Side-chain requirements of a helical minibinder against PduM

The microcompartment protein PduM of Gammaproteobacteria poses a problem of mixed chemistry. The site considered here combines a helix bearing exposed aliphatic side chains with a neighbouring patch of aromatic rings and open backbone, and charged groups border both. A binder has to cover the nonpolar surface while leaving the polar groups with partners or with access to water.

The target sequence is: MLDMIVSRVITLLQERESRSLRVTQAELAAGLSKTVYLHNAQLILPLPDLAFIQSLVAYDHHHPAVATVLEAWAYGVRLHLQIHQQLLTALPLRELRRLPVTLTDHLSTPVQLATAAGLSYASVIHWRDCWVLLEKQTLITALAREVMERQNIKLIWQE

The starting minibinder, of 80 residues, is: SAAEEAEQDEWEVRGFQADIQLLAEALRGEFAAVPPAQRRRLAEMLEERILRRYRERDPNPRRNRRRRAWLRRFLKRLFS

Co-folded model of the target and the binder:
Amino acid sequence: MLDMIVSRVITLLQERESRSLRVTQAELAAGLSKTVYLHNAQLILPLPDLAFIQSLVAYDHHHPAVATVLEAWAYGVRLHLQIHQQLLTALPLRELRRLPVTLTDHLSTPVQLATAAGLSYASVIHWRDCWVLLEKQTLITALAREVMERQNIKLIWQE
Amino acid sequence: SAAEEAEQDEWEVRGFQADIQLLAEALRGEFAAVPPAQRRRLAEMLEERILRRYRERDPNPRRNRRRRAWLRRFLKRLFS
């Protein structure tokens, strides 16, 4: 009776947390139903253009696809971006770091956003086979460089 | 930085609130069918079980205090 209701609540939270929905920028611009937000904890957007990313970090409600993402975030749905490798140097690093987003390149290689003034051993030891996007002034310790080479961590310096 | 931590806390707590609001909306019929005499007990059971789940996922005491405070008020209103 009450235990069944409580168990159903917990089950729905668990099931939602494991679901992702792949969407196009056009589908976002058209809008998503509330059912999508209820059943999915994450949206995956392949290959957004730079204009979308610039509008997203600016919270620009006039961009229809951004408006949908802002709504999804209000419903607790996260966003994953698959970004073409050629766009990575142009990304607004600090602004993106503040958003509830995760990133890969177009081949699903993870992209880490590093906003700290320096990268140390502790910063990089848990990363492997990924891109790390850095600001020009970021300092990297000698030990961190050795770890990055060993773990196939590739650097992308923000333009 | 302290500013980045505060912003992360806002995203996590708002995400929690959204999760619970959506779930309450989806289960509105089931909650409405609970006899008035049992609603306080259901609210107590939900508070305990939901917070246990979120503490296991995110053991941050600062965020969990905020989750508890909000959830208690939300469930009180929902089952009033």
């Amino acid at each position: 009776m009450l235990d069944m209701i409580v168990s159903r609540v917990i089950t729905l939270l668990q099931e939602r947390e494991s679901r992702s929905l792949r969407v196009t920028q056009a589908e976002l611009a058209a809008g998503l139903s509330k059912t999508v937000y209820l059943h999915n904890a994450q949206l995956i957007l392949p290959l957004p253009d730079l204009a979308f990313i610039q509008s997203l970090v600016a919270y620009d409600h006039h961009h229809p696809a951004v408006a949908t993402v802002l709504e999804a975030w209000a419903y607790g749905v996260r966003l994953h971006l698959q970004i073409h490798q050629q766009l990575l140097t142009a990304l607004p690093l600090r602004e993106l770091r503040r958003l509830p987003v995760t990133l890969t390149d177009h081949l699903s290689t993870p992209v880490q956003l590093a906003t700290a003034a320096g990268l140390s051993y502790a910063s990089v030891i848990h990363w492997r086979d990924c891109w790390v996007l850095l600001e020009k002034q970021t300092l990297i310790t000698a030990l961190a460089r050795e770890v990055m080479e060993r773990q196939n961590i590739k650097l992308i310096w923000q333009e | 930085s302290a500013a980045e931590e505060a912003e992360q806390d806002e995203w996590e707590v708002r995400g929690f609130q959204a999760d619970i609001q959506l779930l309450a909306e989806a289960l509105r019929g089931e909650f409405a069918a609970v006899p008035p005499a049992q609603r306080r007990r259901l609210a107590e059971m939900l508070e305990e079980r939901i917070l246990r789940r979120y503490r296991e996922r995110d053991p941050n005491p600062r965020r969990n205090r905020r989750r508890r405070a909000w959830l208690r008020r939300f469930l009180k209103r929902l089952f009033s």

Binder helix 1 runs from target Trp73 and Tyr75 past Leu38 to Val9, while binder helix 2 follows the target's N-terminal helix from Leu2 to Glu17. All structures and effects on binding are computed, not measured. Every change is made in the binder, and each design is compared with the parent sequence, the best design up to that point.

1. What G15T/M45N does to predicted binding is weaken it. Binder Thr15 settles against target Gly76, which the glycine only grazes. Met45, however, covers target Leu2, Asp3 and Val6, whereas the shorter, polar Asn45 scarcely reaches Val6, and binder Val34 also loses target Leu2. Uncovering this nonpolar end of the target helix probably costs more than the threonine returns. Neither change is kept.

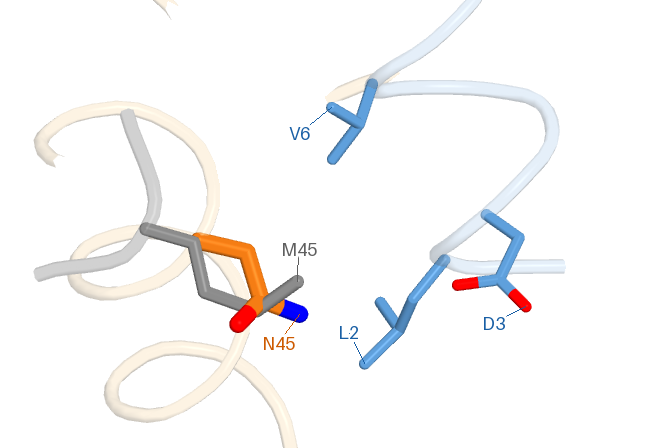
M45N beside target Leu2, Asp3 and Val6, with the old side chain in gray, the new one in orange and target residues in blue. These views use one predicted model apiece and draw its polar contacts as dashes; the description keeps to bonds found in a majority of the models.

2. Variant L23Y/R49M behaves in the model as a severely compromised binder and is set aside. Binder Leu23 rests on target Val9 and Leu13; the longer tyrosine leaves Val9 and lies across Leu12, Leu13 and Arg16. Met49 retains the arginine's contacts with target Val6 and Ile10 but lacks its charge. A poorly fitting ring is a plausible cause, although the lost charge may contribute.

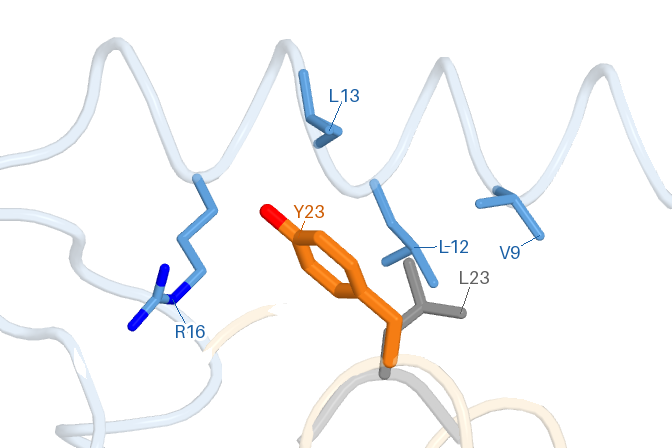
L23Y with target Val9, Leu12, Leu13 and Arg16.

3. The F31V/L42F variant, built from the same parent sequence, is predicted to be the weaker binder. The ring of binder Phe31 covers target Ile5 and Val9, while valine makes no lasting contact. Phe42 adds target Val6 to the leucine's Leu2 and Ile5, but binder Ile50 and Arg53 lose target Val9 and Leu13, respectively. Extra bulk at position 42 apparently cannot replace the packing lost around Val9.

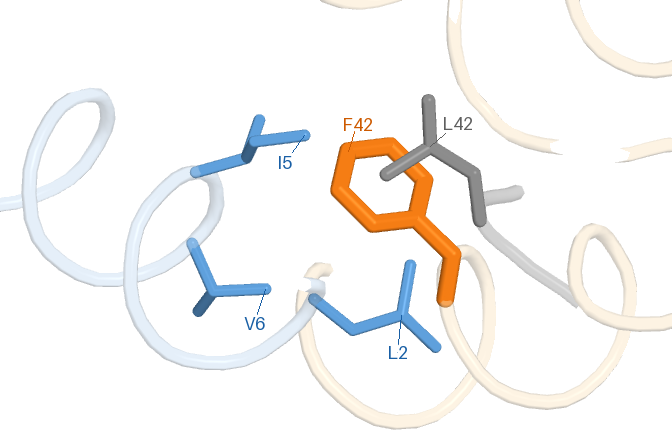
L42F with target Leu2, Ile5 and Val6.

4. Against the target, the L22I/L27F variant is expected to perform on par with the parent sequence, which is retained. Binder Ile22 keeps target Leu38 and Tyr75 but gives up Lys34 and Tyr37. Phe27 meets target Arg8, Val9 and Leu12 just as the leucine does. Both binder positions seem to accept a hydrophobic side chain of a different shape.

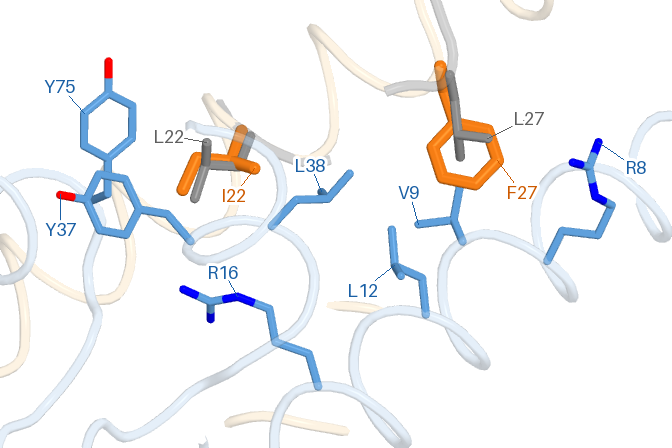
L22I/L27F with target Arg8, Val9, Leu12, Arg16, Tyr37, Leu38 and Tyr75.

5. What V34M/R49E does to computed binding is weaken it greatly. Binder residue 34 still touches target Leu2, and residue 49 still lies on Val6 and Ile10, so the direct contacts do not explain the result. Elsewhere, binder Leu22, Leu27 and Phe31 lose target Tyr37, Leu12 and Ile5, respectively. The charge reversal or the longer loop residue may shift the seating of helix 1.

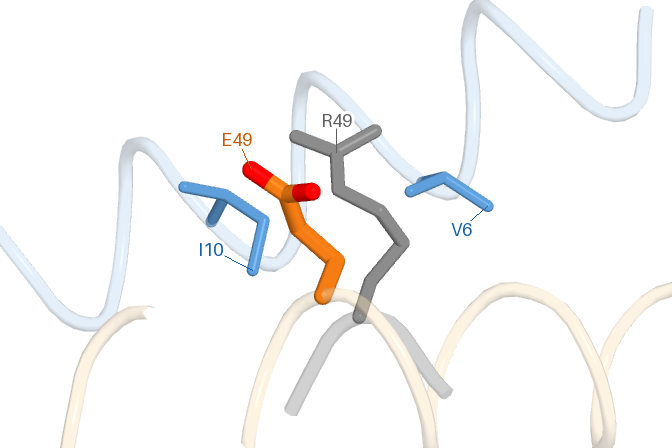
R49E with target Val6 and Ile10.

6. Variant A18L/R53L behaves as a poorer binder in the prediction. Binder Ala18 sits against target Tyr75, yet the larger leucine hardly touches that ring, which suggests that it cannot be accommodated there. Leu53 preserves the arginine's contacts with target Leu13 and Gln14. Binder Arg57 gains a hydrogen bond to the target Leu13 backbone, while binder Glu7 loses its salt bridge to target Arg98. The starting design remains the parent sequence.

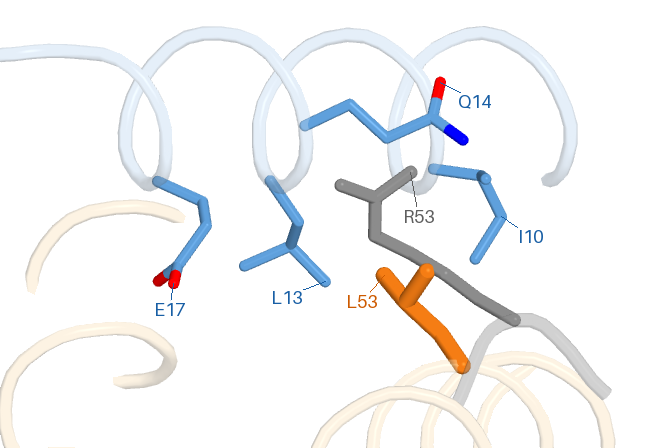
R53L with target Ile10, Leu13, Gln14 and Glu17.

7. Built from that parent sequence, the G15Q/D19A variant is predicted to be by far the stronger binder. Where binder Gly15 offers almost nothing, glutamine lies against target Gly76 and forms hydrogen bonds to its backbone and to target Arg78. Ala19 surrenders the aspartate's salt bridge with target Arg16, and binder Ile20 gains target Leu13 as binder Arg53 leaves it. An amide suits exposed backbone and may explain the gain, but neither change is tested alone. Both are carried forward.

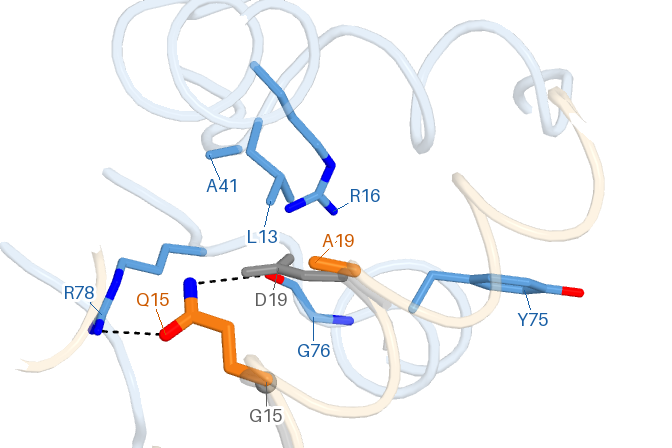
G15Q/D19A with target Leu13, Arg16, Ala41, Tyr75, Gly76 and Arg78.

8. In the model, the E7A/M45R variant performs about as well as the new parent sequence and is not adopted. Binder Glu7 only brushes target Arg98 in this background, so alanine sacrifices little. Arg45 exchanges the methionine's packing on target Leu2, Asp3 and Val6 for a salt bridge to Asp3. The ion pair may supply compensation that asparagine at this position lacks.

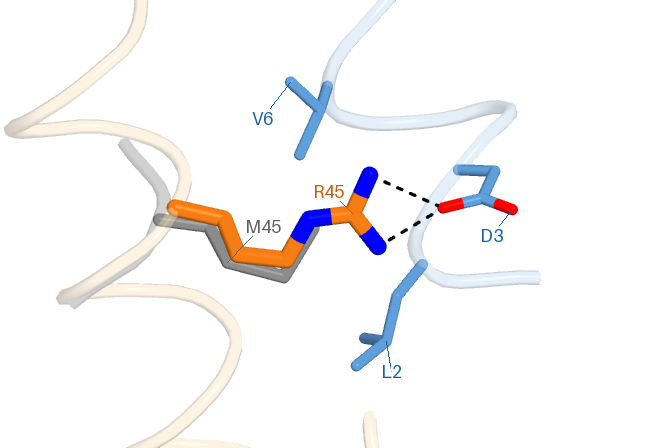
M45R with target Leu2, Asp3 and Val6.

9. The predicted effect of L23Y/Y54R is to weaken binding sharply. Binder Tyr23 extends the leucine's contacts with target Leu12 and Leu13 to Arg16 and Leu38, and hydrogen bonds to the backbones of Leu12 and Leu38. Arg54 replaces a marginal contact at target Leu13 with a salt bridge to Glu17. Yet binder Leu27, Ile50 and Arg57 lose their packing on target Arg8, Val9 and Glu17, respectively. The ring at position 23 may act as a wedge, making its contacts at the expense of others.

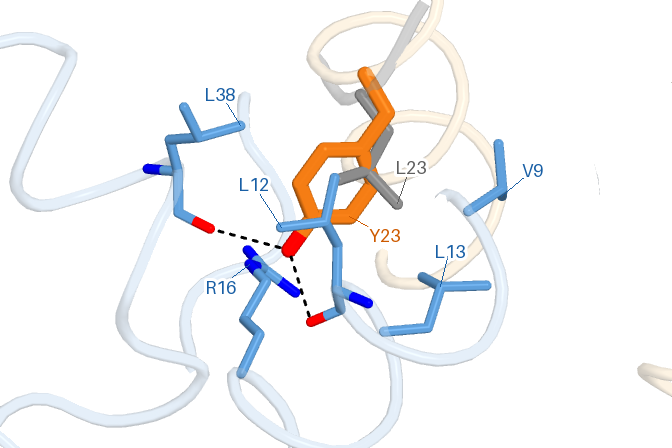
L23Y with target Val9, Leu12, Leu13, Arg16 and Leu38.

10. Variant A18R/L23Q is modelled as a compromised binder. Binder Arg18 spreads from target Tyr75 to Ala74 and Gly76 and hydrogen bonds to the Ala74 backbone. Gln23 keeps target Leu12 and Leu13, but sets a polar amide against them. Binder Tyr54 gains a hydrogen bond to target Glu17, and binder Ile50 loses target Val9. Burial of the amide, crowding at position 18, or both could outweigh the added bonds.

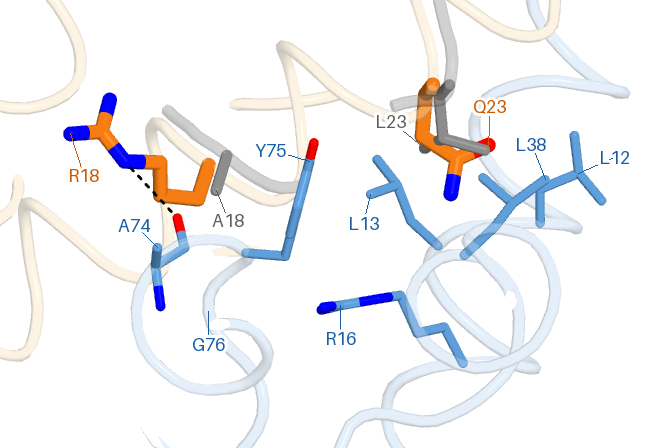
A18R/L23Q with target Leu12, Leu13, Arg16, Leu38, Ala74, Tyr75 and Gly76.

11. The A18G/R53F variant, made from design 7, is computed to be the stronger binder. Binder Gly18 trades the alanine's packing on target Tyr75 for a light approach to Ala74, Tyr75 and Gly76. Phe53 covers target Leu13, Gln14 and Glu17, where the arginine touches Gln14 and pairs with Glu17; binder Arg57 also loses its salt bridge there. Binder Glu4, Glu7 and Trp11 gain contacts with target Thr115, Arg98 and Tyr59, respectively, perhaps because glycine lets helix 1 settle closer. Either change could be responsible, and both enter the parent sequence.

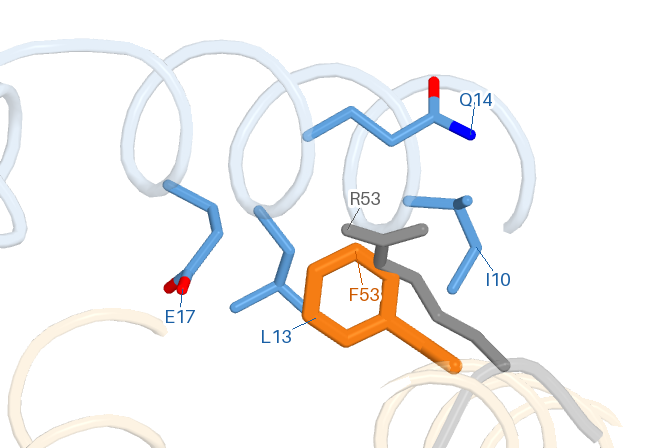
R53F with target Ile10, Leu13, Gln14 and Glu17.

12. Against the target, the L22I/R41D variant is predicted to match this parent sequence, which stays in place. Binder Ile22 here preserves the leucine's contacts with target Lys34, Tyr37, Leu38 and Tyr75. Asp41 largely withdraws from target Leu2, on which the arginine rests, suggesting that this peripheral contact is dispensable. Binder Leu23 exchanges target Val9 for Leu38, and binder Glu4 loses target Thr115, without evident net cost.

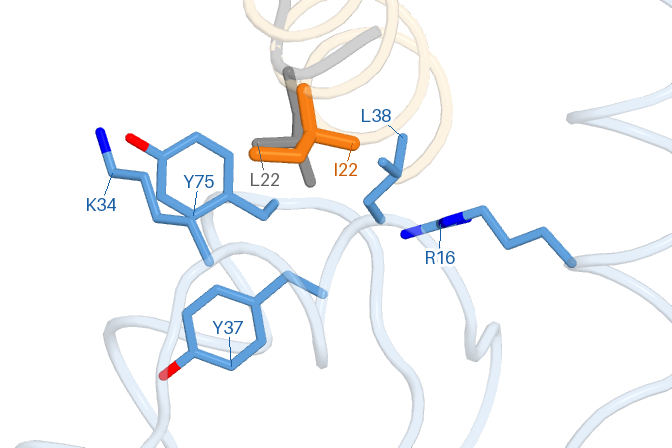
L22I with target Arg16, Lys34, Tyr37, Leu38 and Tyr75.

13. What Q15M/A26Y does to modelled binding is leave it essentially as is. In the parent sequence, binder Gln15 rests on target Gly76 without its earlier hydrogen bonds; methionine also reaches target Val77, Arg78 and Pro100. Tyr26 adds target Leu12 to the alanine's Leu38, and binder Glu12 pairs with target Arg78. The wider contact brings no advantage and neither change is kept, but position 15 apparently does not require an amide.

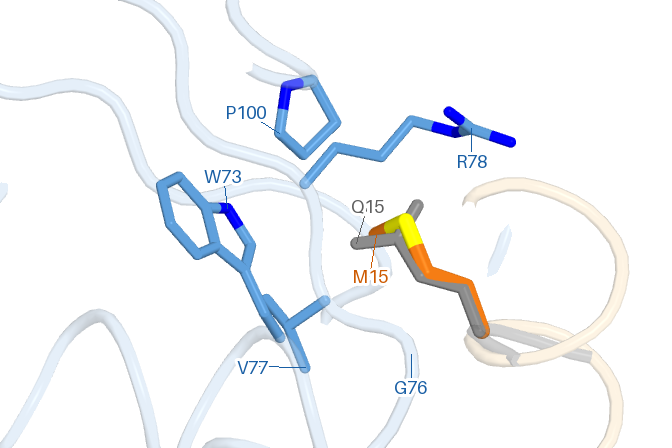
Q15M with target Trp73, Gly76, Val77, Arg78 and Pro100.

14. Variant G18I/I50V behaves as a much poorer binder in the prediction. Binder Ile18 puts a branched side chain against target Tyr75 and Gly76, which glycine only skims, and the shorter Val50 leaves target Val9 for Leu13. Binder Glu4 and Glu7 lose target Thr115 and Arg98. Bulk at position 18 plausibly lifts the start of helix 1 away, although reduced cover of Val9 may also matter.

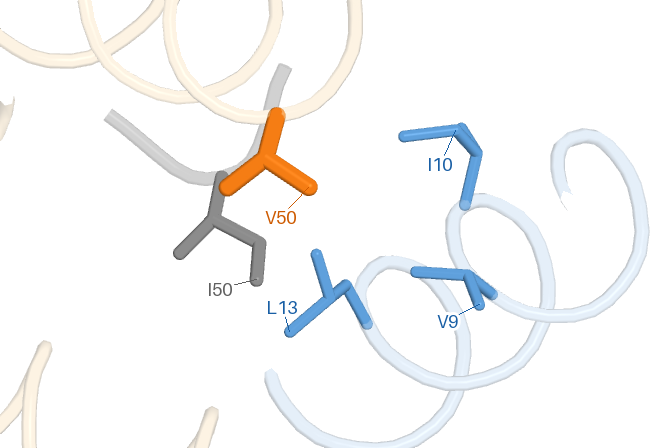
I50V with target Val9, Ile10 and Leu13.

15. The A19S/F53S variant, built from design 11, is predicted to be neither stronger nor weaker and is not adopted. Binder Ser19 turns the alanine's faint contact with target Arg16 into a hydrogen bond. Ser53 abandons the ring's packing and merely grazes target Gln14. Meanwhile, binder Gln15 regains its bond to the target Gly76 backbone, and binder Ile20 returns to target Leu13. Either these gains offset the missing ring, or Phe53 contributes little.

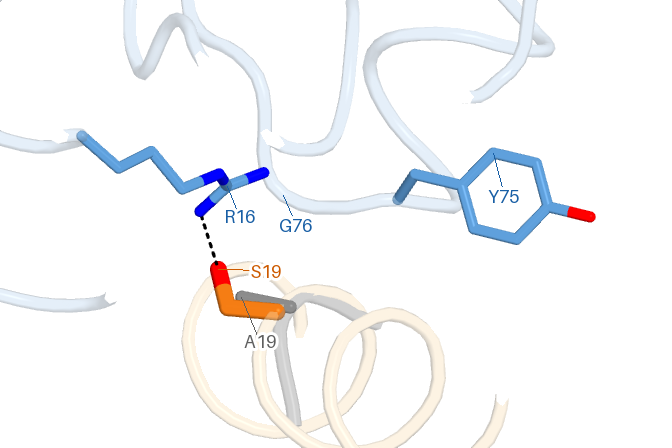
A19S with target Arg16, Tyr75 and Gly76.

16. Against the target, the G18Y/E25A variant is expected to perform far worse than the parent sequence. Binder Tyr18 presses on target Ala74 and Tyr75, where glycine hardly makes contact, and Ala25 removes the salt bridge to target Lys34. Binder Gln15 gains a hydrogen bond to the target Trp73 backbone, but binder Glu4 and Glu7 again lose target Thr115 and Arg98. The resemblance to design 14 points to crowding, though the cost of the lost Lys34 ion pair cannot be separated from it.

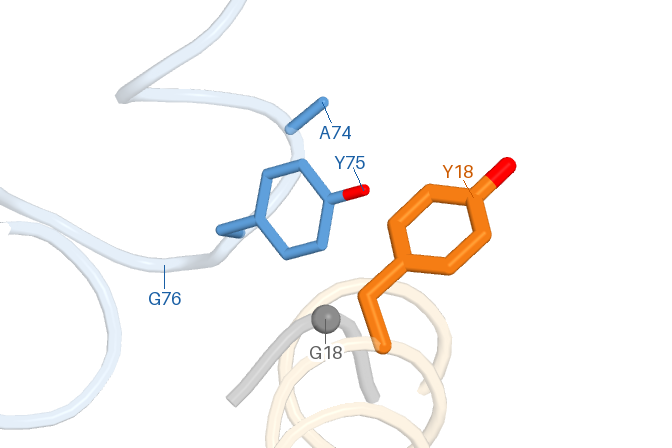
G18Y with target Ala74, Tyr75 and Gly76.

The best sequence overall is design 11, which carries G15Q/A18G/D19A/R53F. It is predicted to bind far better than the starting design, and its interface is modelled with confidence.

Its sequence is: SAAEEAEQDEWEVRQFQGAIQLLAEALRGEFAAVPPAQRRRLAEMLEERILRFYRERDPNPRRNRRRRAWLRRFLKRLFS

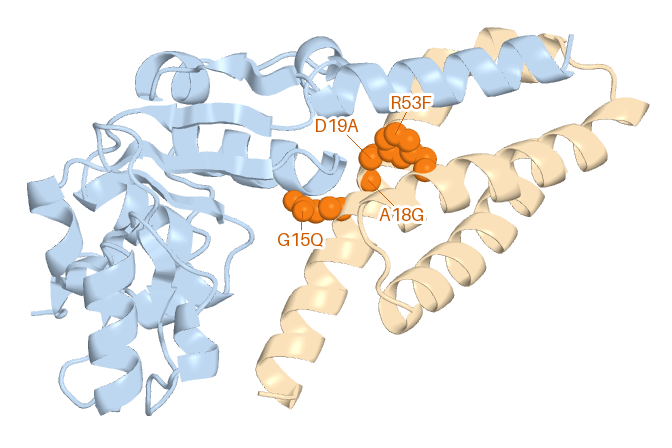
The final complex, with the target in pale blue, the binder in pale orange and the side chains changed by G15Q/A18G/D19A/R53F as orange spheres.

The predictions favor continuous nonpolar cover of the target's N-terminal helix, supplied by binder Leu23, Leu27, Phe31, Leu42, Met45, Leu46 and Ile50. Binder Leu22 extends this surface to target Leu38 and Tyr75, and binder Trp11 to target Tyr59, Trp73 and Pro100. At the rim, binder Glu7, Glu25 and Glu30 pair with target Arg98, Lys34 and Arg8.

Because the changes come in pairs, preferences at single binder positions remain inferences. The favored pattern is a long, flexible glutamine or methionine at 15, a minimal residue at 18, alanine or serine at 19, and leucine at 23. There is latitude for isoleucine at 22, tyrosine at 26, phenylalanine at 27, aspartate at 41 and arginine at 45, and either phenylalanine or serine can serve at 53. The predictions disfavor bulk at 18, tyrosine or glutamine at 23, shorter side chains at 31 and 50, asparagine at 45, and methionine or glutamate in place of Arg49. On this surface, they reward keeping both helices well seated more than adding contacts through any one large side chain.